Fitting a nanobody to a DUF2969 protein

The surface covered by this nanobody, on a DUF2969 domain-containing protein from Levilactobacillus, combined a strand with exposed backbone groups and a helix bearing both acidic and hydrophobic side chains. All structures and binding outcomes described here were computed, not measured.

Target sequence: MSKREKSVQVTIDEQKLPDGQKASILKIGSDTIGTVTPVEDRFEAQLNDGDVYRVKSVDEGVELLLRDYHLHRG

Starting nanobody: EVQLLESGGGEVQPGGSLRLSCAASGFTFSKYVMSWYRQAPGKQREWVSTIFRRGYTLYAESVKGRFTISRDNAKNTLYLQMSSLRAEDTAVYYCARLRLRGGFDLNQGGADVWGQGTLVTVKP

Folding the sequences together gives this model.
Amino acid sequence: MSKREKSVQVTIDEQKLPDGQKASILKIGSDTIGTVTPVEDRFEAQLNDGDVYRVKSVDEGVELLLRDYHLHRG
Amino acid sequence: EVQLLESGGGEVQPGGSLRLSCAASGFTFSKYVMSWYRQAPGKQREWVSTIFRRGYTLYAESVKGRFTISRDNAKNTLYLQMSSLRAEDTAVYYCARLRLRGGFDLNQGGADVWGQGTLVTVKP
């Protein structure tokens, strides 16, 4: 029961990178599913072991990762 | 000034339908992720649905298949079409503007702007 509820429990954590910038860590429940990382004047969104996508904001990165994640899971 | 104003609430019989609207002003609506939340009397506020900037949608399991979130960016309006309504859907429904940052939790909130709410009552 609780695991089915966690499939829609979207959270975002921060992780400090070696260069001092901060990555956004996308989680569903307790599982990390991907990251949105600042690169130059934009961001790169990447699912675990997936392709990297360039986006203009954290919001756009999260949307892309969620859509791609759910597409490949189902 | 940033504002969200919900409308469309009211009384409805079980199995009925309602459409909620949320008029947004004071910000560029199309650039924000938007959500509906609801709070039943004496309960904690709970997440209902989210629509992202490019139209991807998420739904709480309790409303999936019965509720449809949508947005009209040209009219700065968020919608929630509710159908097959049940007693447990009785609540004040809130429109929310989200900011997806570190510490964000969809189910606990994460909104930086809330509307005043509109009451939906499902009665026999």
């Amino acid at each position: 029961m609780s695991k089915r509820e966690k499939s829609v429990q979207v959270t975002i954590d921060e992780q400090k990178l070696p260069d001092g910038q901060k990555a956004s860590i996308l989680k569903i429940g307790s599982d990390t599913i991907g990251t949105v990382t600042p690169v130059e004047d934009r961001f790169e969104a990447q699912l675990n072991d997936g392709d990297v996508y360039r986006v203009k904001s954290v919001d756009e990165g999260v949307e892309l990762l969620l859509r791609d994640y759910h597409l490949h899971r189902g | 000034e940033v504002q969200l104003l919900e409308s469309g609430g009211g009384e409805v019989q079980p199995g009925g339908s309602l459409r909620l609207s949320c008029a947004a002003s004071g910000f560029t609506f199309s650039k924000y992720v938007m959500s509906w939340y609801r709070q039943a009397p004496g309960k904690q506020r709970e997440w209902v649905s989210t629509i992202f900037r490019r139209g991807y949608t998420l739904y709480a399991e309790s409303v999936k298949g019965r509720f449809t979130i949508s947005r009209d960016n040209a009219k700065n309006t968020l919608y929630l079409q509710m159908s097959s309504l049940r007693a447990e859907d009785t609540a004040v429904y809130y429109c929310a503007r989200l900011r997806l940052r570190g510490g964000f939790d969809l189910n606990q909130g994460g909104a930086d702007v809330w509307g005043q709410g509109t009451l939906v009552t499902v009665k026999p």

Residues are numbered sequentially along each chain, not by an antibody scheme. In the starting model, the binder's CDR2 loop lay against the target helix around E63, while CDR3 formed backbone hydrogen bonds with target V10 and I12. Every change was made in the binder, and each design was compared with its parent, the best design up to that point.

D105N left the ranking about level, and the parent was kept. Aspartate and asparagine both rested against target T11, suggesting that the negative charge mattered little at this CDR3 position.

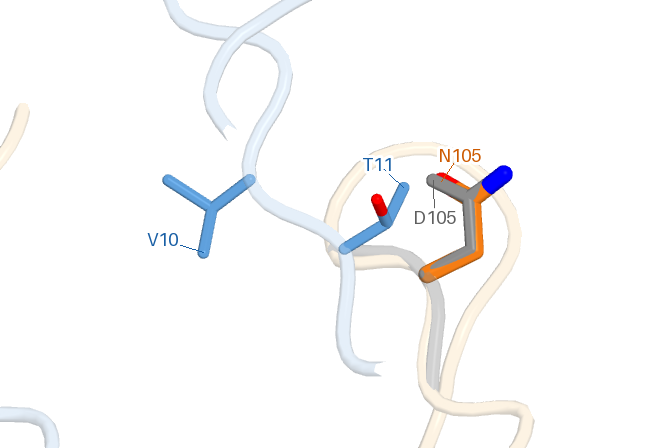
D105N beside target V10 and T11, with the old side chain gray, the new one orange and target residues blue. Each close-up shows one of several predicted models, with close polar atoms joined by dashes; the text follows the consensus of the predictions, so the two can differ.

L106W came out far behind in the prediction. The leucine had packed against target V10 and paired with its backbone, but the variant could not be placed reliably. The indole ring may have been too bulky beside the strand.

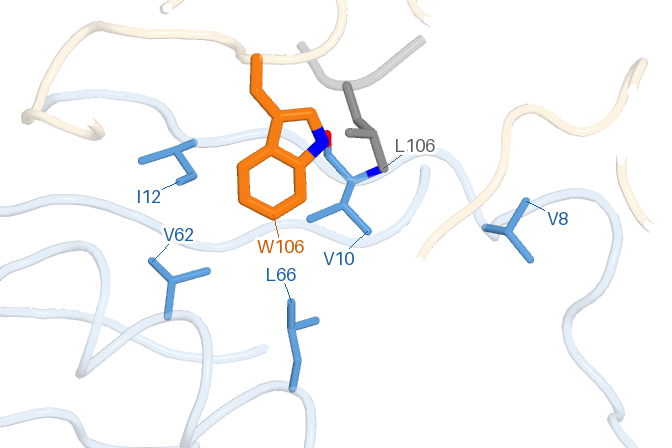
L106W with target V8, V10, I12, V62 and L66.

V33I/L58F was far inferior by the score. In the parent, V33 of CDR1 touched target D59, and L58 of CDR2 grazed target V10, L66 and H70. Both changes added bulk, but without a dependable model neither could be singled out.

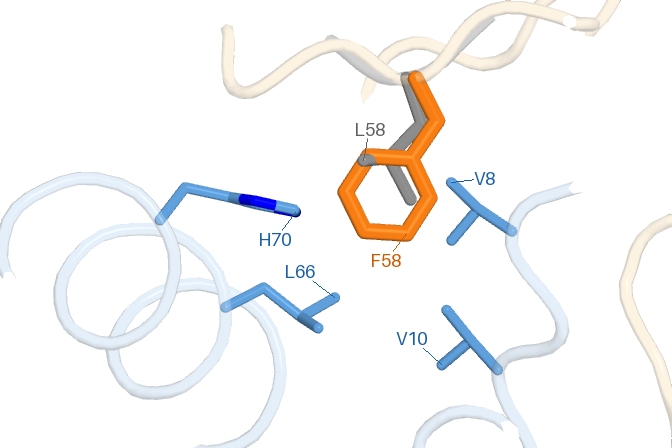
L58F with target V8, V10, L66 and H70.

L106V ranked lower and left the binding geometry uncertain. Valine is hydrophobic, but shorter than leucine and branched nearer the backbone. Since tryptophan had also lost, the contact with target V10 seemed to depend on shape as well as hydrophobicity.

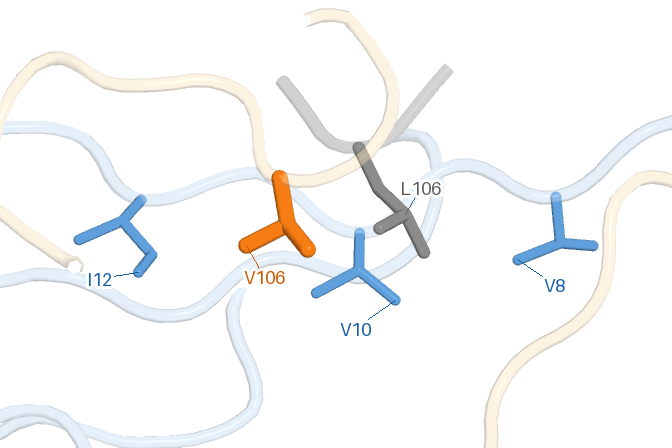
L106V with target V8, V10 and I12.

Y56P/L100R/N107R was predicted to weaken binding greatly, and no reliable complex emerged. Binder Y56 had made a backbone hydrogen bond to target E63, which proline cannot donate. Binder L100 had touched target I12, D59 and V62, a partly hydrophobic site that might resist arginine, while N107 only brushed target V8 and Q9. Any of the changes could have contributed.

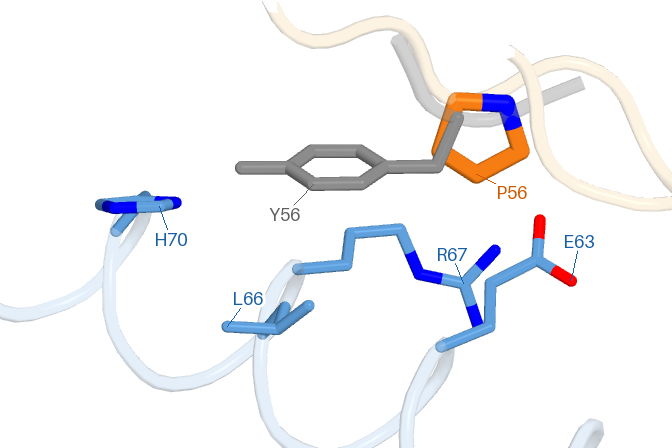
Y56P overlaid on the parent's pose, with target E63, L66, R67 and H70.

F52I/Y56S/L100W ranked far lower. It removed two aromatic rings that had lain against target E63 and L66 and enlarged the side chain facing target I12 and V62. Lost packing and crowding were both plausible, but the model was too uncertain to distinguish them.

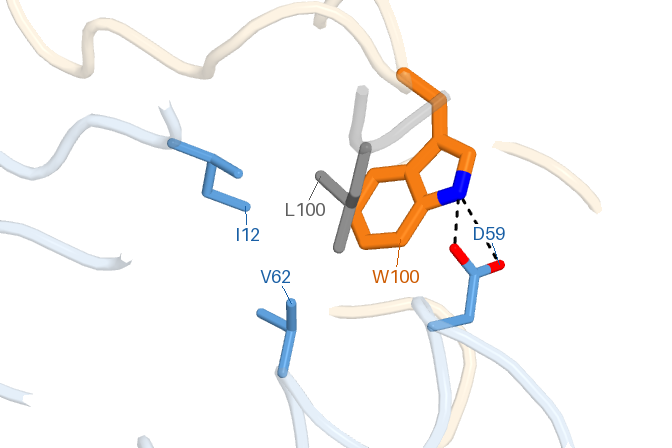
L100W with target I12, D59 and V62.

R99K/L100Y/L106Y fell far behind, with no trustworthy placement. Binder R99 had no steady target contact, so the likelier cause was the substitution of larger, more polar rings for the leucines against target V10, I12 and V62.

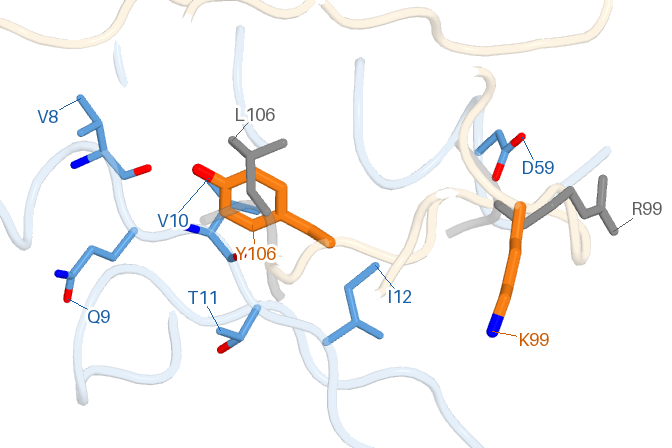
L106Y and R99K overlaid on the parent's pose, with target V8 through I12 and D59.

F104M was inferior by the score. Methionine preserved both the backbone pairing and the packing with target I12. Elsewhere, binder W47 lost target V8, while binder F52 gained target V62 and the backbone of R54 bonded to target R67. These mixed shifts did not clearly explain the decline.

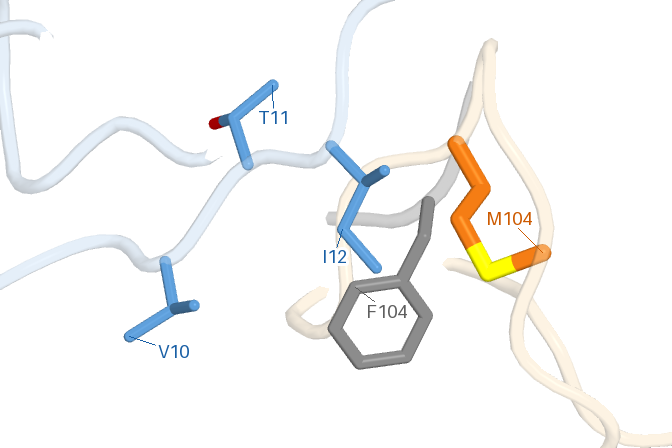
F104M with target V10, T11 and I12.

With R53K/L58V/R99S, predicted binding weakened sharply. Binder R53 had formed a salt bridge with target E60 and hydrogen bonds with target S57 and E63, whereas the other two residues had little or no contact. Lysine kept the charge, but the variant had no reliable pose and the cause remained unresolved.

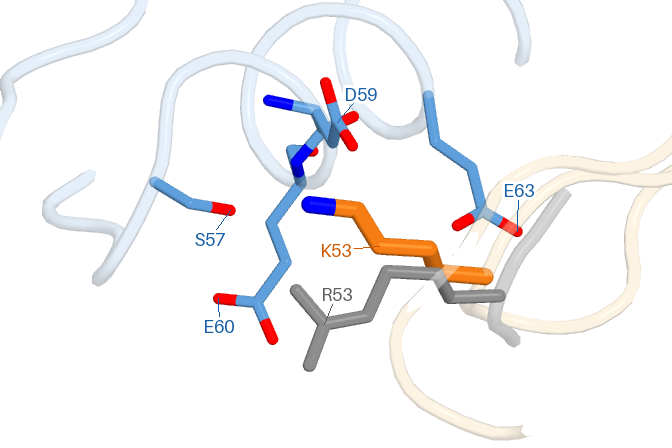
R53K overlaid on the parent's pose, with target S57, D59, E60 and E63.

F52W/F104Y ranked lower. Tryptophan added target V62 to its contacts with E63 and L66, and tyrosine retained target I12. Binder R53 gained a salt bridge to target D59, but binder V33 and L100 lost that residue, and L100 also lost target I12. The larger side chains may have displaced neighboring packing.

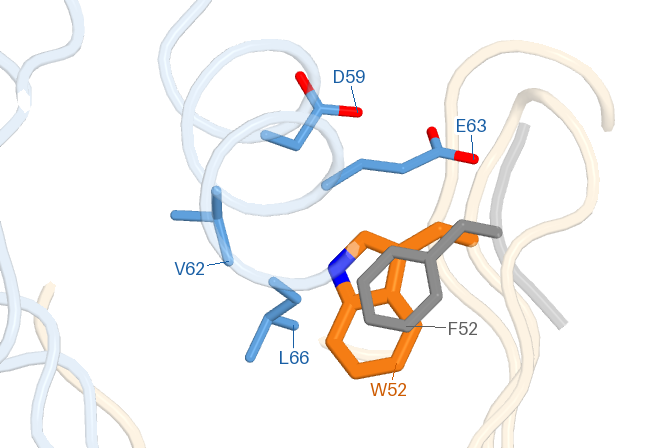
F52W with target D59, V62, E63 and L66.

G102M came out behind in the prediction. Glycine had only skimmed target I12, D13 and E14, whereas methionine reached target E14, K22 and A23. Target D59 also traded its contact with binder V33 for a salt bridge with R53. The added contacts brought no net gain, for reasons that were unclear.

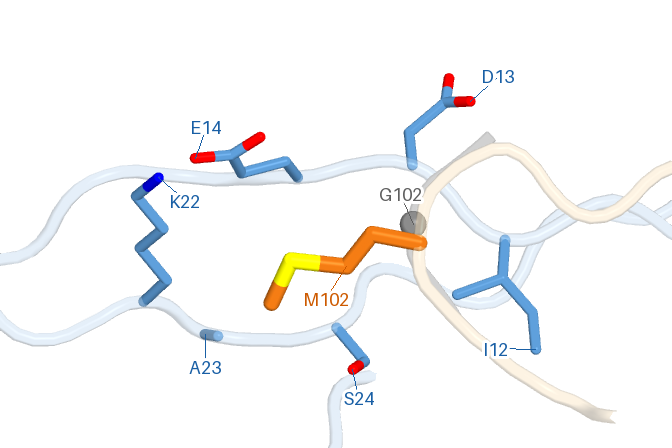
G102M with target I12, D13, E14, K22 and A23.

R54Y was far inferior by the score. Arginine had formed a salt bridge with target E60 and met target E63 through packing and a backbone hydrogen bond. The variant could not be positioned with confidence, perhaps because a rigid ring fitted poorly against the helix.

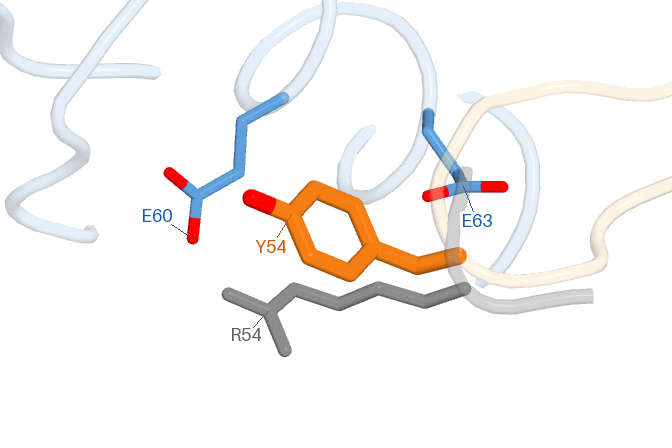
R54Y with target E60 and E63.

R54N/L106E ranked far lower and gave no dependable complex. Asparagine shortened the side chain beside target E60 and E63, and glutamate put a charge where leucine had met hydrophobic target V10. Either could have been costly.

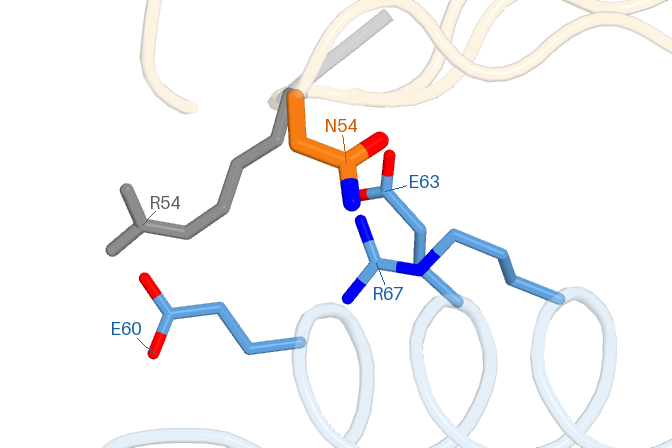
R54N overlaid on the parent's pose, with target E60, E63 and R67.

R54L was predicted to strengthen binding, and this design became the parent. Leucine gave up the salt bridge but packed against target E60 and E63 and kept the backbone hydrogen bond to E63. Glutamate has nonpolar methylene groups beneath its charged tip, and leucine may have fitted against these better than arginine or tyrosine.

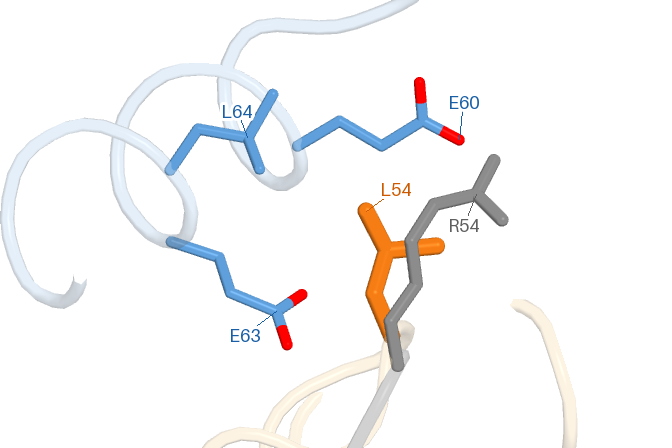
R54L with target E60, E63 and L64.

R53Q/L54K/L100Y came out far behind the new parent. It removed the arginine paired with target E60, replaced the newly gained leucine and introduced a ring beside target I12 and V62. No reliable placement was found. Each design that altered binder L100 had fared badly, although none altered it alone.

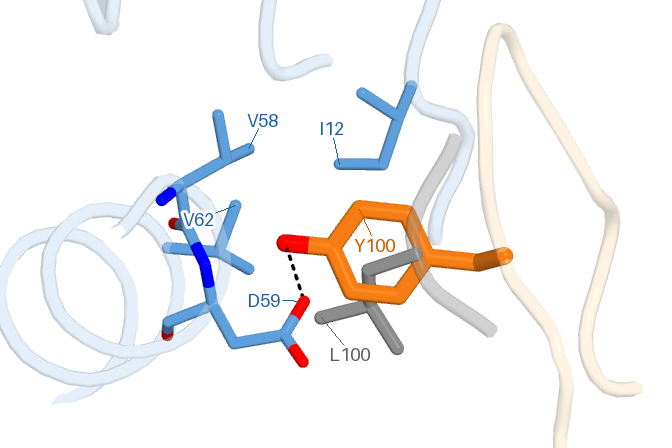
L100Y with target I12, V58, D59 and V62.

V33A/R53A/Y56L was superior by the score, and all three changes were carried forward. Binder A33 made no steady contact, and A53 kept only the backbone hydrogen bond to target E63. Binder L56 lost the hydrogen bond to target H70 but retained its backbone bond and its packing against target E63, L66 and R67. Meanwhile, binder R101 gained contact with target V58 and a salt bridge to target D59, and F104 reached target T11. Smaller side chains may have let CDR3 settle more closely, though no single change could be credited.

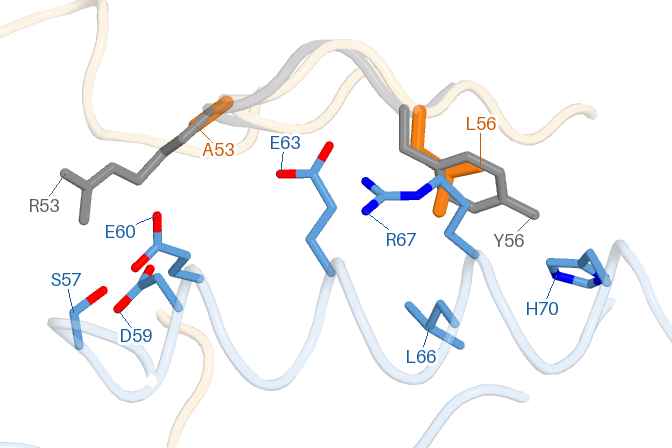
Y56L and R53A with target S57, E60, E63, L66, R67 and H70.

G102P/N107Q came out ahead in the prediction and was retained. Proline packed against target I12, D13 and E14, which glycine had merely grazed. Glutamine kept the parent's hydrogen bond to the backbone of target V8 and added contact with target Q9. Binder framework residue E61 reached target R4, while F104 lost target T11. Unlike flexible methionine, proline may have steadied the loop along the strand, but its effect was not separated from that of glutamine.

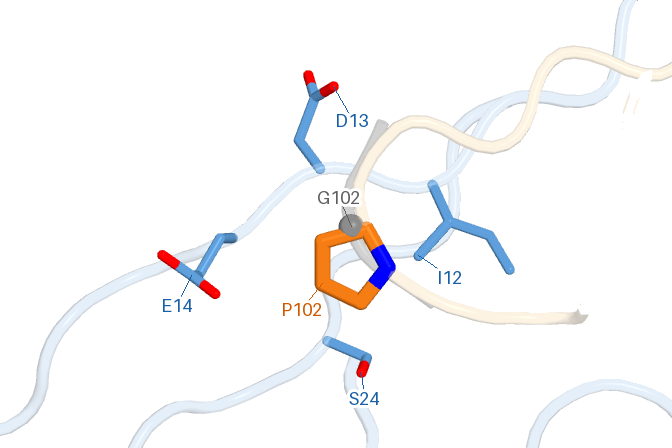
G102P with target I12, D13, E14 and S24.

The best design overall therefore carried V33A/R53A/R54L/Y56L/G102P/N107Q. It ranked far higher than the starting nanobody, and its interface was predicted with confidence.

Final nanobody: EVQLLESGGGEVQPGGSLRLSCAASGFTFSKYAMSWYRQAPGKQREWVSTIFALGLTLYAESVKGRFTISRDNAKNTLYLQMSSLRAEDTAVYYCARLRLRPGFDLQQGGADVWGQGTLVTVKP

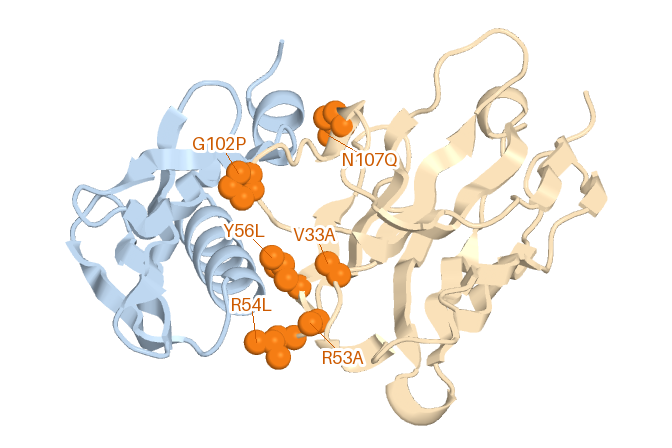
The final complex, with the target pale blue, the binder pale orange and side chains that differ from the start as orange spheres.

Along the target strand, the predictions favored backbone pairing from binder G103 and F104 to target I12, and from binder L106 to target V10. The preferred binder side chains were phenylalanine at 104, leucine at 106 and, as a pair, proline at 102 and glutamine at 107. Position 105 accepted aspartate or asparagine.

Along the helix, they favored backbone hydrogen bonds from binder positions 53 through 56 to target E63, surrounded by hydrophobic packing from F52, L54 and L56, with small residues at 33 and 53. Binder L100 covered target D59 and V62, and R101 supplied a salt bridge to D59. The predictions argued against tyrosine at 54, methionine at 102 or 104, either tested size change at 106 on its own and, less certainly, bulky or charged replacements at 100. Despite the acidity of this surface, they favored closely fitting nonpolar side chains in CDR2 over its original arginines.